# Nanobody variants against an Oceanobacillus YolD-like protein

Target, a YolD-like family protein from Oceanobacillus: MNDRGSIKWTAMMLPEHVEYLRKKKKESQKISKPVIDAQQLDYMEQQLQFATINNSSITITYYDDGEMQTTTCQASNIKVTKKHLQLNMDNDTLEFPLNNLLNIESE

Starting nanobody, numbered sequentially along the chain: QVQLVESGGGLVQAGGSLRLSCAASGFTVSDYSMAWFRRAPGKEREFVAAIGLSGDSQYYTDSVKGRFTISRDHAKNTVSLQMNSLRPEDTAVYYCARASAEVRFRVEDSYDYWGQGTRVTVSA

Folding the sequences together gives this model.
């Protein structure tokens, strides 16, 4: 995987143009938060437990302001509280409500 | 109503220390991620430090690591920034901010509420 993750498209266009187009598209394409059933919740708990024990890579999908976002990290970079998940990345940290977590896949 | 009021700014010589404080009203500081940003004259506002919800995790911009410490005081409902070994390039207006529900700590747009700032001047 590239060391800058999934935000490579900014290198191909002027950043301000990319951000403007992305913002207009984002506003027109907002979706409601997906519903997660009990089977999916069990699956995510198992994947997180497995990745934590094995200190393995995981891919997380979460809901953020009308969009689904996906990122990959090491299980050791995740901190989970009762209500929130923190995800440490190369150059920043993301924190969001646990209710917005949609999927966890261990490698 | 949500309000953030910074204090503790002033004039200090290089190598000195200051402690900034951010008094919160209308919410409990322990329920939200909080941050300090700063704006030097003629520059854009930049990230300085953040404190998260998981174990009071702390994050710093590289230029202040080892010199600045962010902390919470639950009893006073404040967030503080202890600034040691100050340098002239630390001269700026410092702002306290409260994060939205989804936050990338270093990204200004992740913060919904801001104080009016407190001025820090570090003389050579």
């Amino acid at each position: 995987m590239n060391d800058r993750g999934s935000i490579k498209w900014t290198a191909m266009m002027l950043p301000e143009h990319v951000e403007y187009l992305r913002k207009k598209k984002k506003e027109s394409q907002k979706i409601s938060k997906p519903v997660i059933d009990a089977q999916q919740l069990d699956y995510m708990e198992q994947q997180l437990q497995f990745a934590t024990i094995n200190n393995s890579s995981i891919t997380i999908t979460y809901y953020d302001d009308g969009e689904m976002q996906t990122t990959t990290c090491q299980a050791s970079n995740i901190k989970v509280t009762k209500k929130h998940l923190q995800l440490n990345m190369d150059n920043d940290t993301l924190e969001f409500p646990l209710n917005n977590l949609l999927n966890i896949e261990s490698e | 109503q949500v309000q953030l009021v910074e204090s503790g700014g002033g004039l200090v010589q290089a190598g000195g220390s200051l402690r900034l404080s951010c008094a919160a009203s209308g919410f409990t500081v322990s329920d939200y991620s909080m941050a300090w940003f700063r704006r030097a004259p003629g520059k854009e506002r930049e990230f300085v430090a953040a404190i998260g919800l998981s174990g009071d995790s702390q994050y710093y911009t590289d230029s202040v690591k080892g010199r600045f410490t962010i902390s919470r005081d639950h009893a006073k409902n404040t967030v503080s920034l202890q600034m040691n070994s100050l340098r002239p390039e630390d001269t700026a207006v410092y702002y306290c901010a409260r994060a939205s529900a989804e936050v990338r700590f270093r990204v200004e747009d992740s913060y919904d509420y801001w104080g009016q700032g407190t001025r820090v001047t570090v003389s050579a």

All structures and binding outcomes here were computed, not measured.

Candidate 1. With lysine in place of Ala101 in the nanobody's CDR3, predicted binding was unchanged. Alanine had rested against target Pro97, whereas lysine only grazed Glu95, Phe96 and Pro97. Contacts gained elsewhere, with target Thr81 and Tyr62, brought no net advantage, and the starting design remained the current lead.

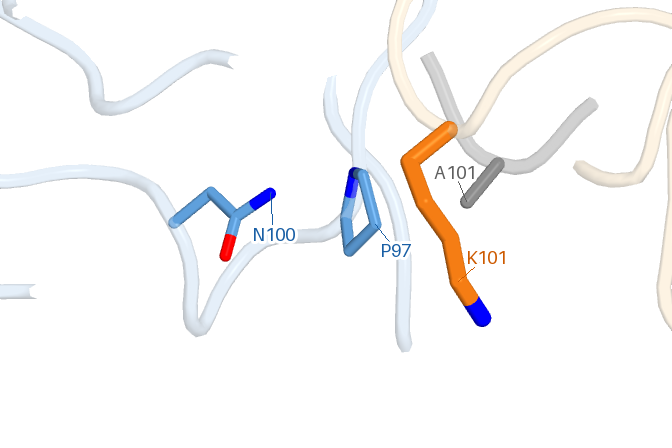
Lysine (orange) in place of Ala101 (gray), with target Pro97 and Asn100 (blue). These views use one predicted model apiece and draw its polar contacts as dashes; the text follows the consensus of the predictions, so the two can differ.

Candidate 2. Methionine in place of Arg104 in CDR3 reduced predicted binding. Arginine had formed a salt bridge with target Asp92 and lain against Leu94. The variant could not be placed reliably, so the lost charge pairing was only a possible cause.

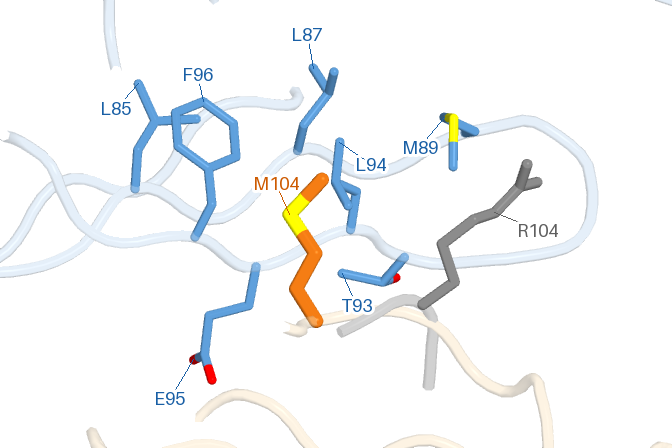
Methionine in place of Arg104, overlaid on the earlier pose, with target Met89, Leu94 and Phe96.

Candidate 3. Asparagine in place of Arg106 in CDR3 was disfavored by the calculation. Arginine had hydrogen-bonded to the backbone of target Asn91 and leaned on Asp92. No dependable pose emerged, but a short, neutral side chain may have suited this acidic loop less well.

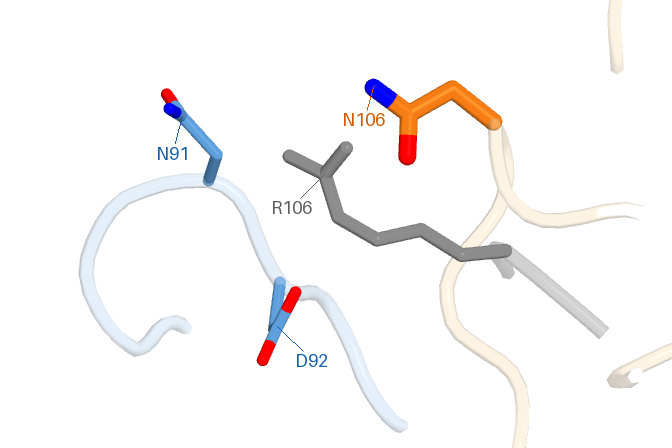
Asparagine in place of Arg106, with target Asn91 and Asp92.

Candidate 4. With isoleucine in place of Ser57 in CDR2, computed binding went down. Serine had hydrogen-bonded to target Lys79 and Gln86, which a hydrocarbon side chain cannot do. That loss plausibly mattered, though the variant's geometry was uncertain.

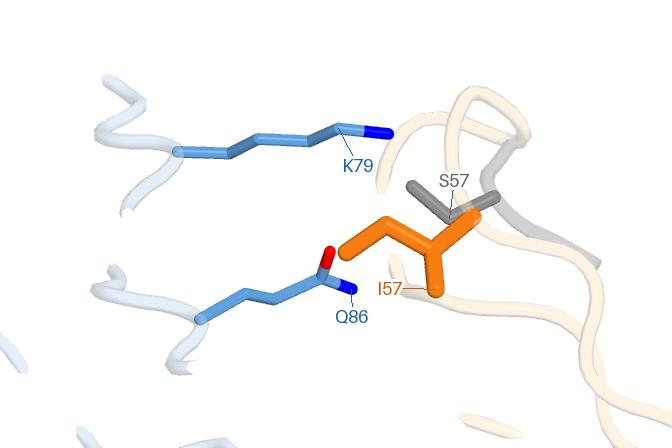
Isoleucine in place of Ser57, superimposed on the earlier pose, with target Lys79 and Gln86.

Candidate 5. Proline in place of Arg106 was predicted to be deleterious, and gave no trustworthy pose. The arginine's backbone had hydrogen-bonded to target Asp92. Proline lacks both an amide hydrogen and a long, positive side chain, so it probably could not maintain the hold on this loop.

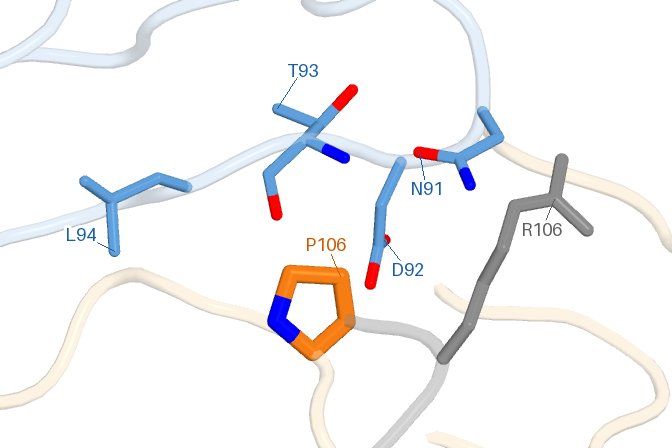
Proline in place of Arg106, overlaid on the earlier pose, with target Asn91 through Leu94.

Candidate 6. Tyrosine in place of Arg104 reduced predicted binding and left the nanobody's placement unclear. Like methionine, tyrosine offered a nonpolar surface for target Leu94 but no charge for Asp92, suggesting that the salt bridge was useful in the starting design.

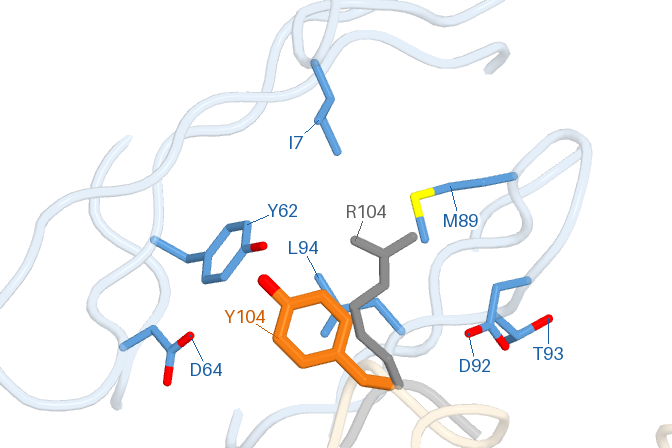
Tyrosine in place of Arg104, set on the earlier pose, with target Met89, Asp92 and Leu94.

Candidate 7. With arginine in place of Val107 in CDR3, computed binding went up. Both side chains only brushed target Asp92, and the nanobody's Arg104 lost its salt bridge to that residue, so the contacts did not explain the gain. Longer-range attraction to the aspartate was one possibility. This candidate became the current lead.

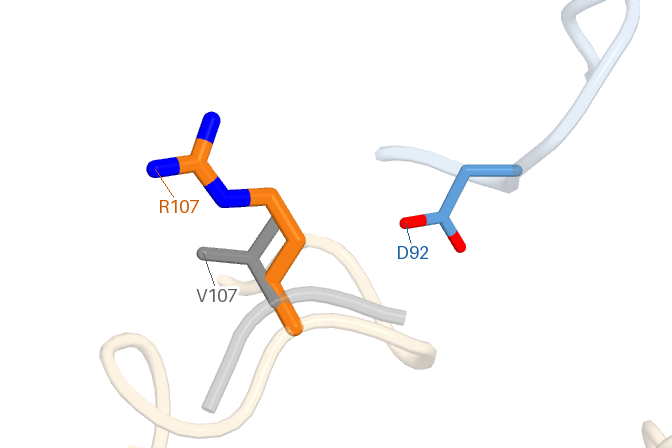
Arginine in place of Val107, with target Asp92.

Candidate 8. Arginine in place of Ser57 was strongly disfavored by the calculation. In the current lead, serine hydrogen-bonded to target Gln86; the variant had no reliable pose. Together with the isoleucine result, this suggested a site suited to a small polar residue.

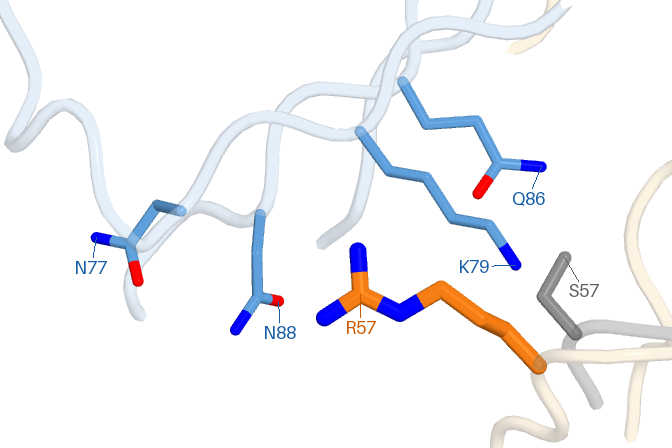
Arginine in place of Ser57, with target Asn77, Lys79, Gln86 and Asn88.

Candidate 9. Glutamate in place of Arg106 greatly reduced predicted binding. Its contacts could not be assigned, but an acid where arginine had met target Asn91 and Asp92 would probably repel the aspartate. Like asparagine and proline, it also removed the positive charge.

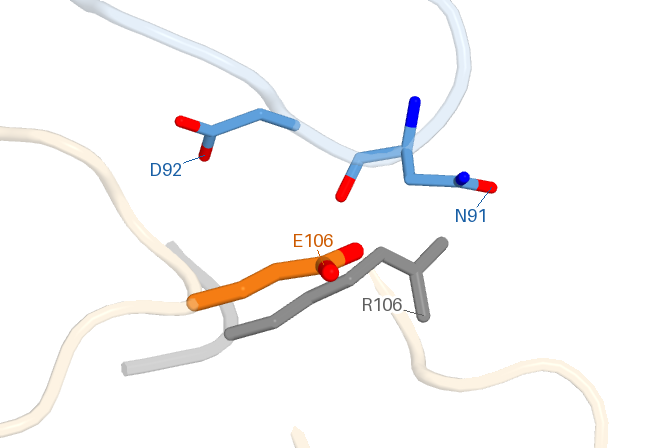
Glutamate in place of Arg106, with target Asn91 and Asp92.

Candidate 10. With aspartate in place of Val103 in CDR3, computed binding went down sharply. Valine had paired backbone to backbone with target Glu95 and nestled against it. Although the new arrangement was uncertain, aspartate could both repel the glutamate and favor strand pairing less than valine does.

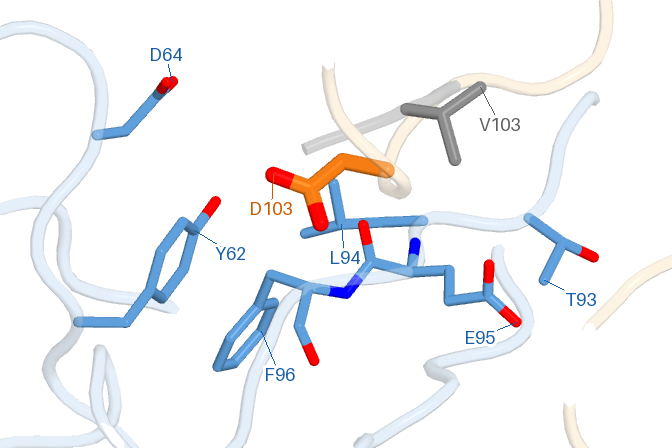
Aspartate in place of Val103, overlaid on the earlier pose, with target Thr93 through Phe96.

Candidate 11. Serine in place of Gly52 in CDR2 was predicted to be neutral. Glycine had scarcely reached target Glu95, and serine made only glancing contact with Glu95 and Gln86, while the nanobody's Ser54 stopped resting on Gln86. The replacement was not kept.

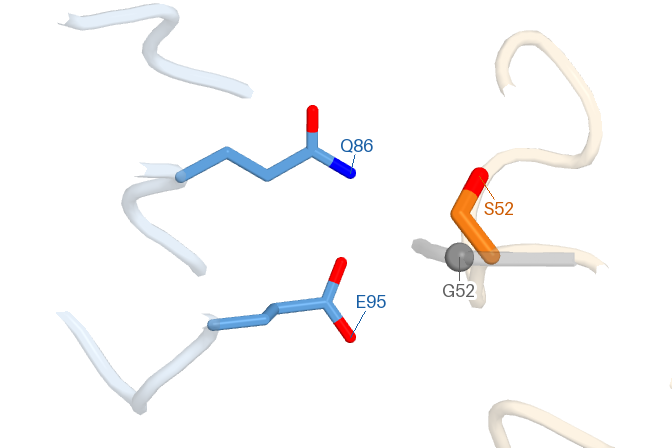
Serine in place of Gly52, with target Gln86 and Glu95.

Candidate 12. Glutamate in place of Ala101 improved predicted binding. Both residues sat against target Pro97, so the contacts offered no clear reason. Since lysine had been neutral here, negative charge may have mattered more than length. This candidate, which retained Arg107, became the current lead.

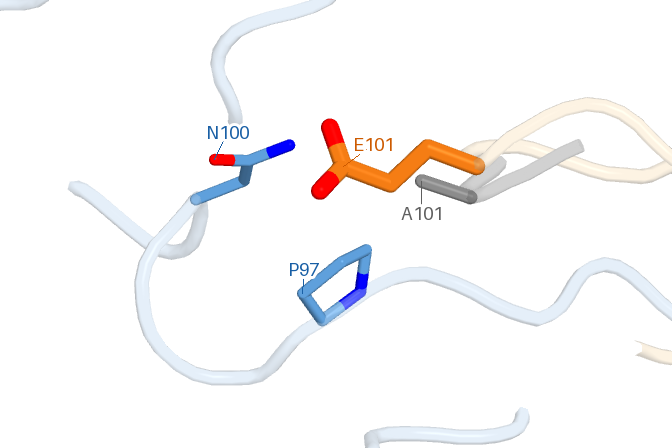
Glutamate in place of Ala101, with target Pro97 and Asn100.

Candidate 13. Aspartate in place of Phe105 in CDR3 was predicted to be highly deleterious. Phenylalanine had covered target Thr93 and Glu95 while its backbone hydrogen-bonded to Asp92 and Thr93. No credible pose remained, but exchanging a broad ring for a small acid near target carboxylates likely cost packing and added repulsion.

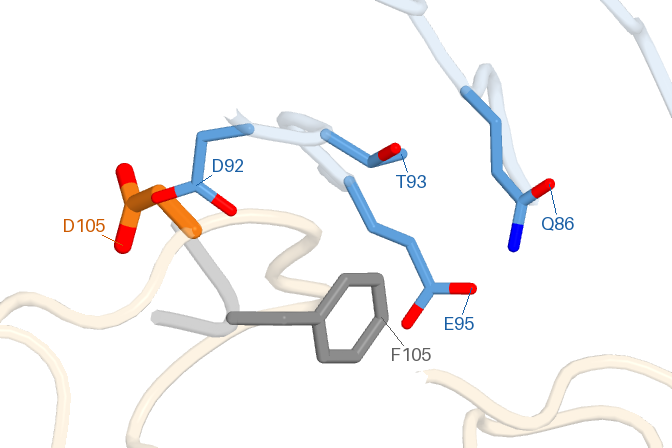
Aspartate in place of Phe105, superimposed on the earlier pose, with target Asp92, Thr93 and Glu95.

Candidate 14. With valine in place of Glu102 in CDR3, computed binding went up substantially. Glutamate had pressed against the like-charged target Asp64. Valine still touched Asp64 and also fitted against Tyr62 and Phe96, so it probably relieved repulsion while adding hydrophobic contact. It joined Glu101 and Arg107 in the current lead.

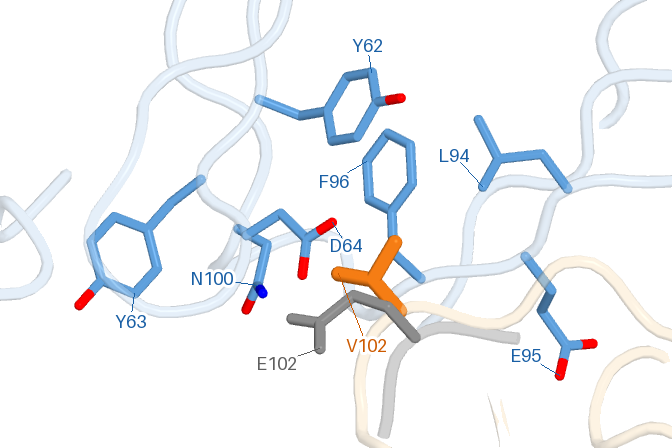
Valine in place of Glu102, with target Tyr62, Asp64 and Phe96.

Candidate 15. Asparagine in place of Gly52 left predicted binding unchanged. Asparagine lay against target Glu95 and hydrogen-bonded to it, but the nanobody's Ser33 and Leu53 lost their bonds to that residue. Packing was also gained at target Asn100 and lost at Gln86. These exchanges apparently cancelled out, and Gly52 stayed.

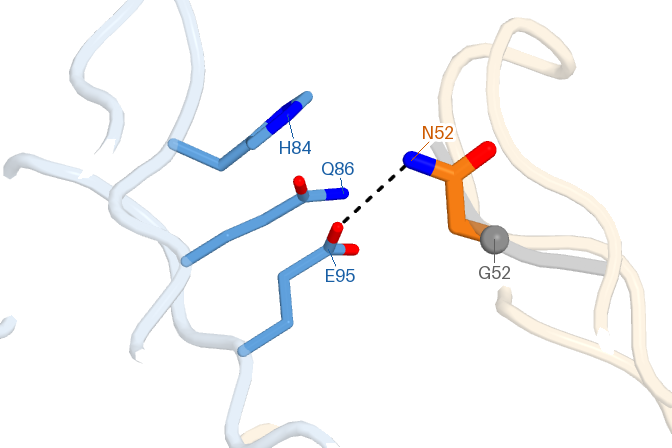
Asparagine in place of Gly52, with target His84, Gln86 and Glu95.

Candidate 16. Tyrosine in place of Val102 was heavily disfavored by the calculation. It kept contact with target Tyr62 and Asp64 and hydrogen-bonded to Asn100, but no longer met Phe96. The nanobody's Ser54 also lost its hydrogen bonds to target Glu95, although Leu53 gained packing there. The ring may have been too bulky, shifting the interface.

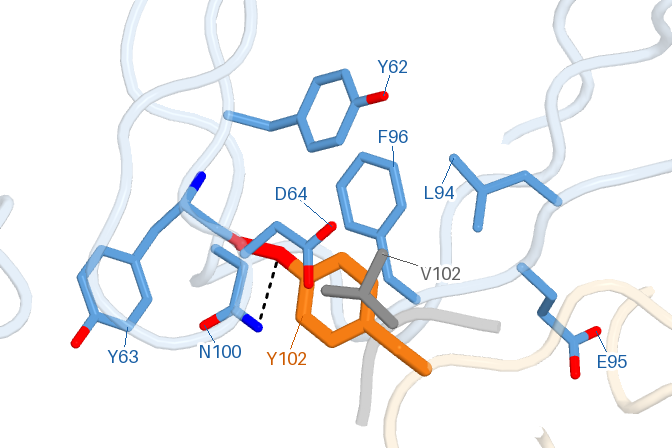
Tyrosine in place of Val102, with target Tyr62, Asp64, Phe96 and Asn100.

Candidate 17. Histidine in place of Arg104 was predicted to be neutral and was not carried forward. Arginine by now lay against target Met89 and Leu94 without a salt bridge, and histidine preserved the Leu94 contact. Methionine and tyrosine had been tried while the bridge existed, which might explain their different outcomes.

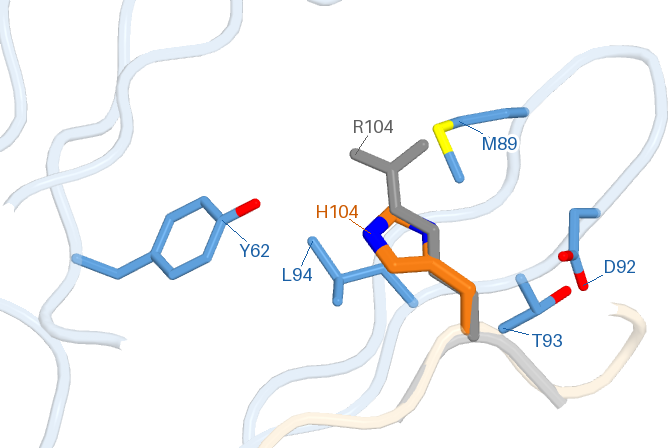
Histidine in place of Arg104, with target Met89, Asp92 and Leu94.

Candidate 18. Arginine in place of Val102 greatly reduced predicted binding. It formed a salt bridge with target Asp64 and touched Leu94 and Phe96, but gave up Tyr62, and the nanobody's Glu101 lost a hydrogen bond to target Asn100. A compact nonpolar fit seemed to matter more here than complementary charge.

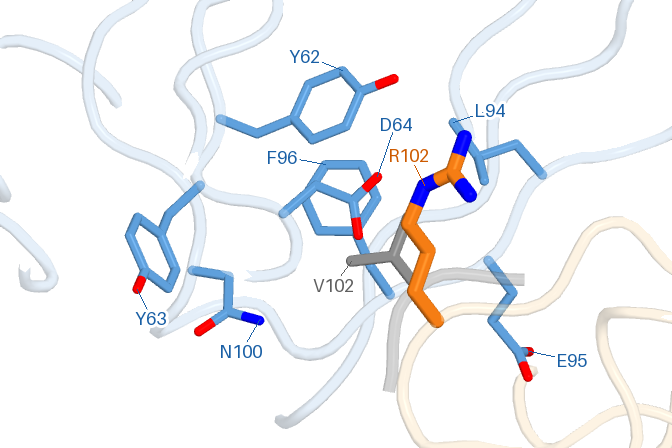
Arginine in place of Val102, with target Tyr62, Asp64, Leu94 and Phe96.

Candidate 14 was the best design overall, with predicted binding greatly improved over the start and a confidently modelled interface. It carried glutamate in place of Ala101, valine in place of Glu102 and arginine in place of Val107.

Final nanobody: QVQLVESGGGLVQAGGSLRLSCAASGFTVSDYSMAWFRRAPGKEREFVAAIGLSGDSQYYTDSVKGRFTISRDHAKNTVSLQMNSLRPEDTAVYYCARASEVVRFRREDSYDYWGQGTRVTVSA

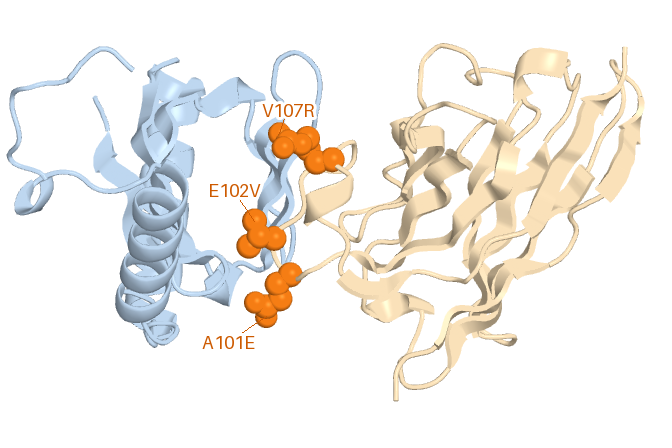
The final complex, with the target pale blue, the nanobody pale orange and the side chains that differ from the start as orange spheres.

The predictions favored a CDR3 running along target Asn91 to Glu95, held by backbone hydrogen bonds from Val103, Phe105 and Arg106. Among the residues tried, the preferred side chains were branched and nonpolar at 103, aromatic at 105, and long and positive at 106. The largest predicted gain came from compact, nonpolar valine at 102, against target Tyr62 and Phe96. Arginine was favored at 107, as was glutamate at 101, which in the final model formed a salt bridge with target Lys33 and a hydrogen bond with Asn100. In that design, position 104 accepted arginine or histidine against target Leu94.

Outside CDR3, the calculation favored small, polar Ser57 facing target Gln86. The nanobody's Tyr59 also hydrogen-bonded to Gln86, and its Ser33, Leu53 and Ser54 to Glu95, though these positions were not varied. The predictions argued against acids at 102, 103, 105 and 106, all near target carboxylates, against bulky residues at 57 and 102, and against giving up Arg106.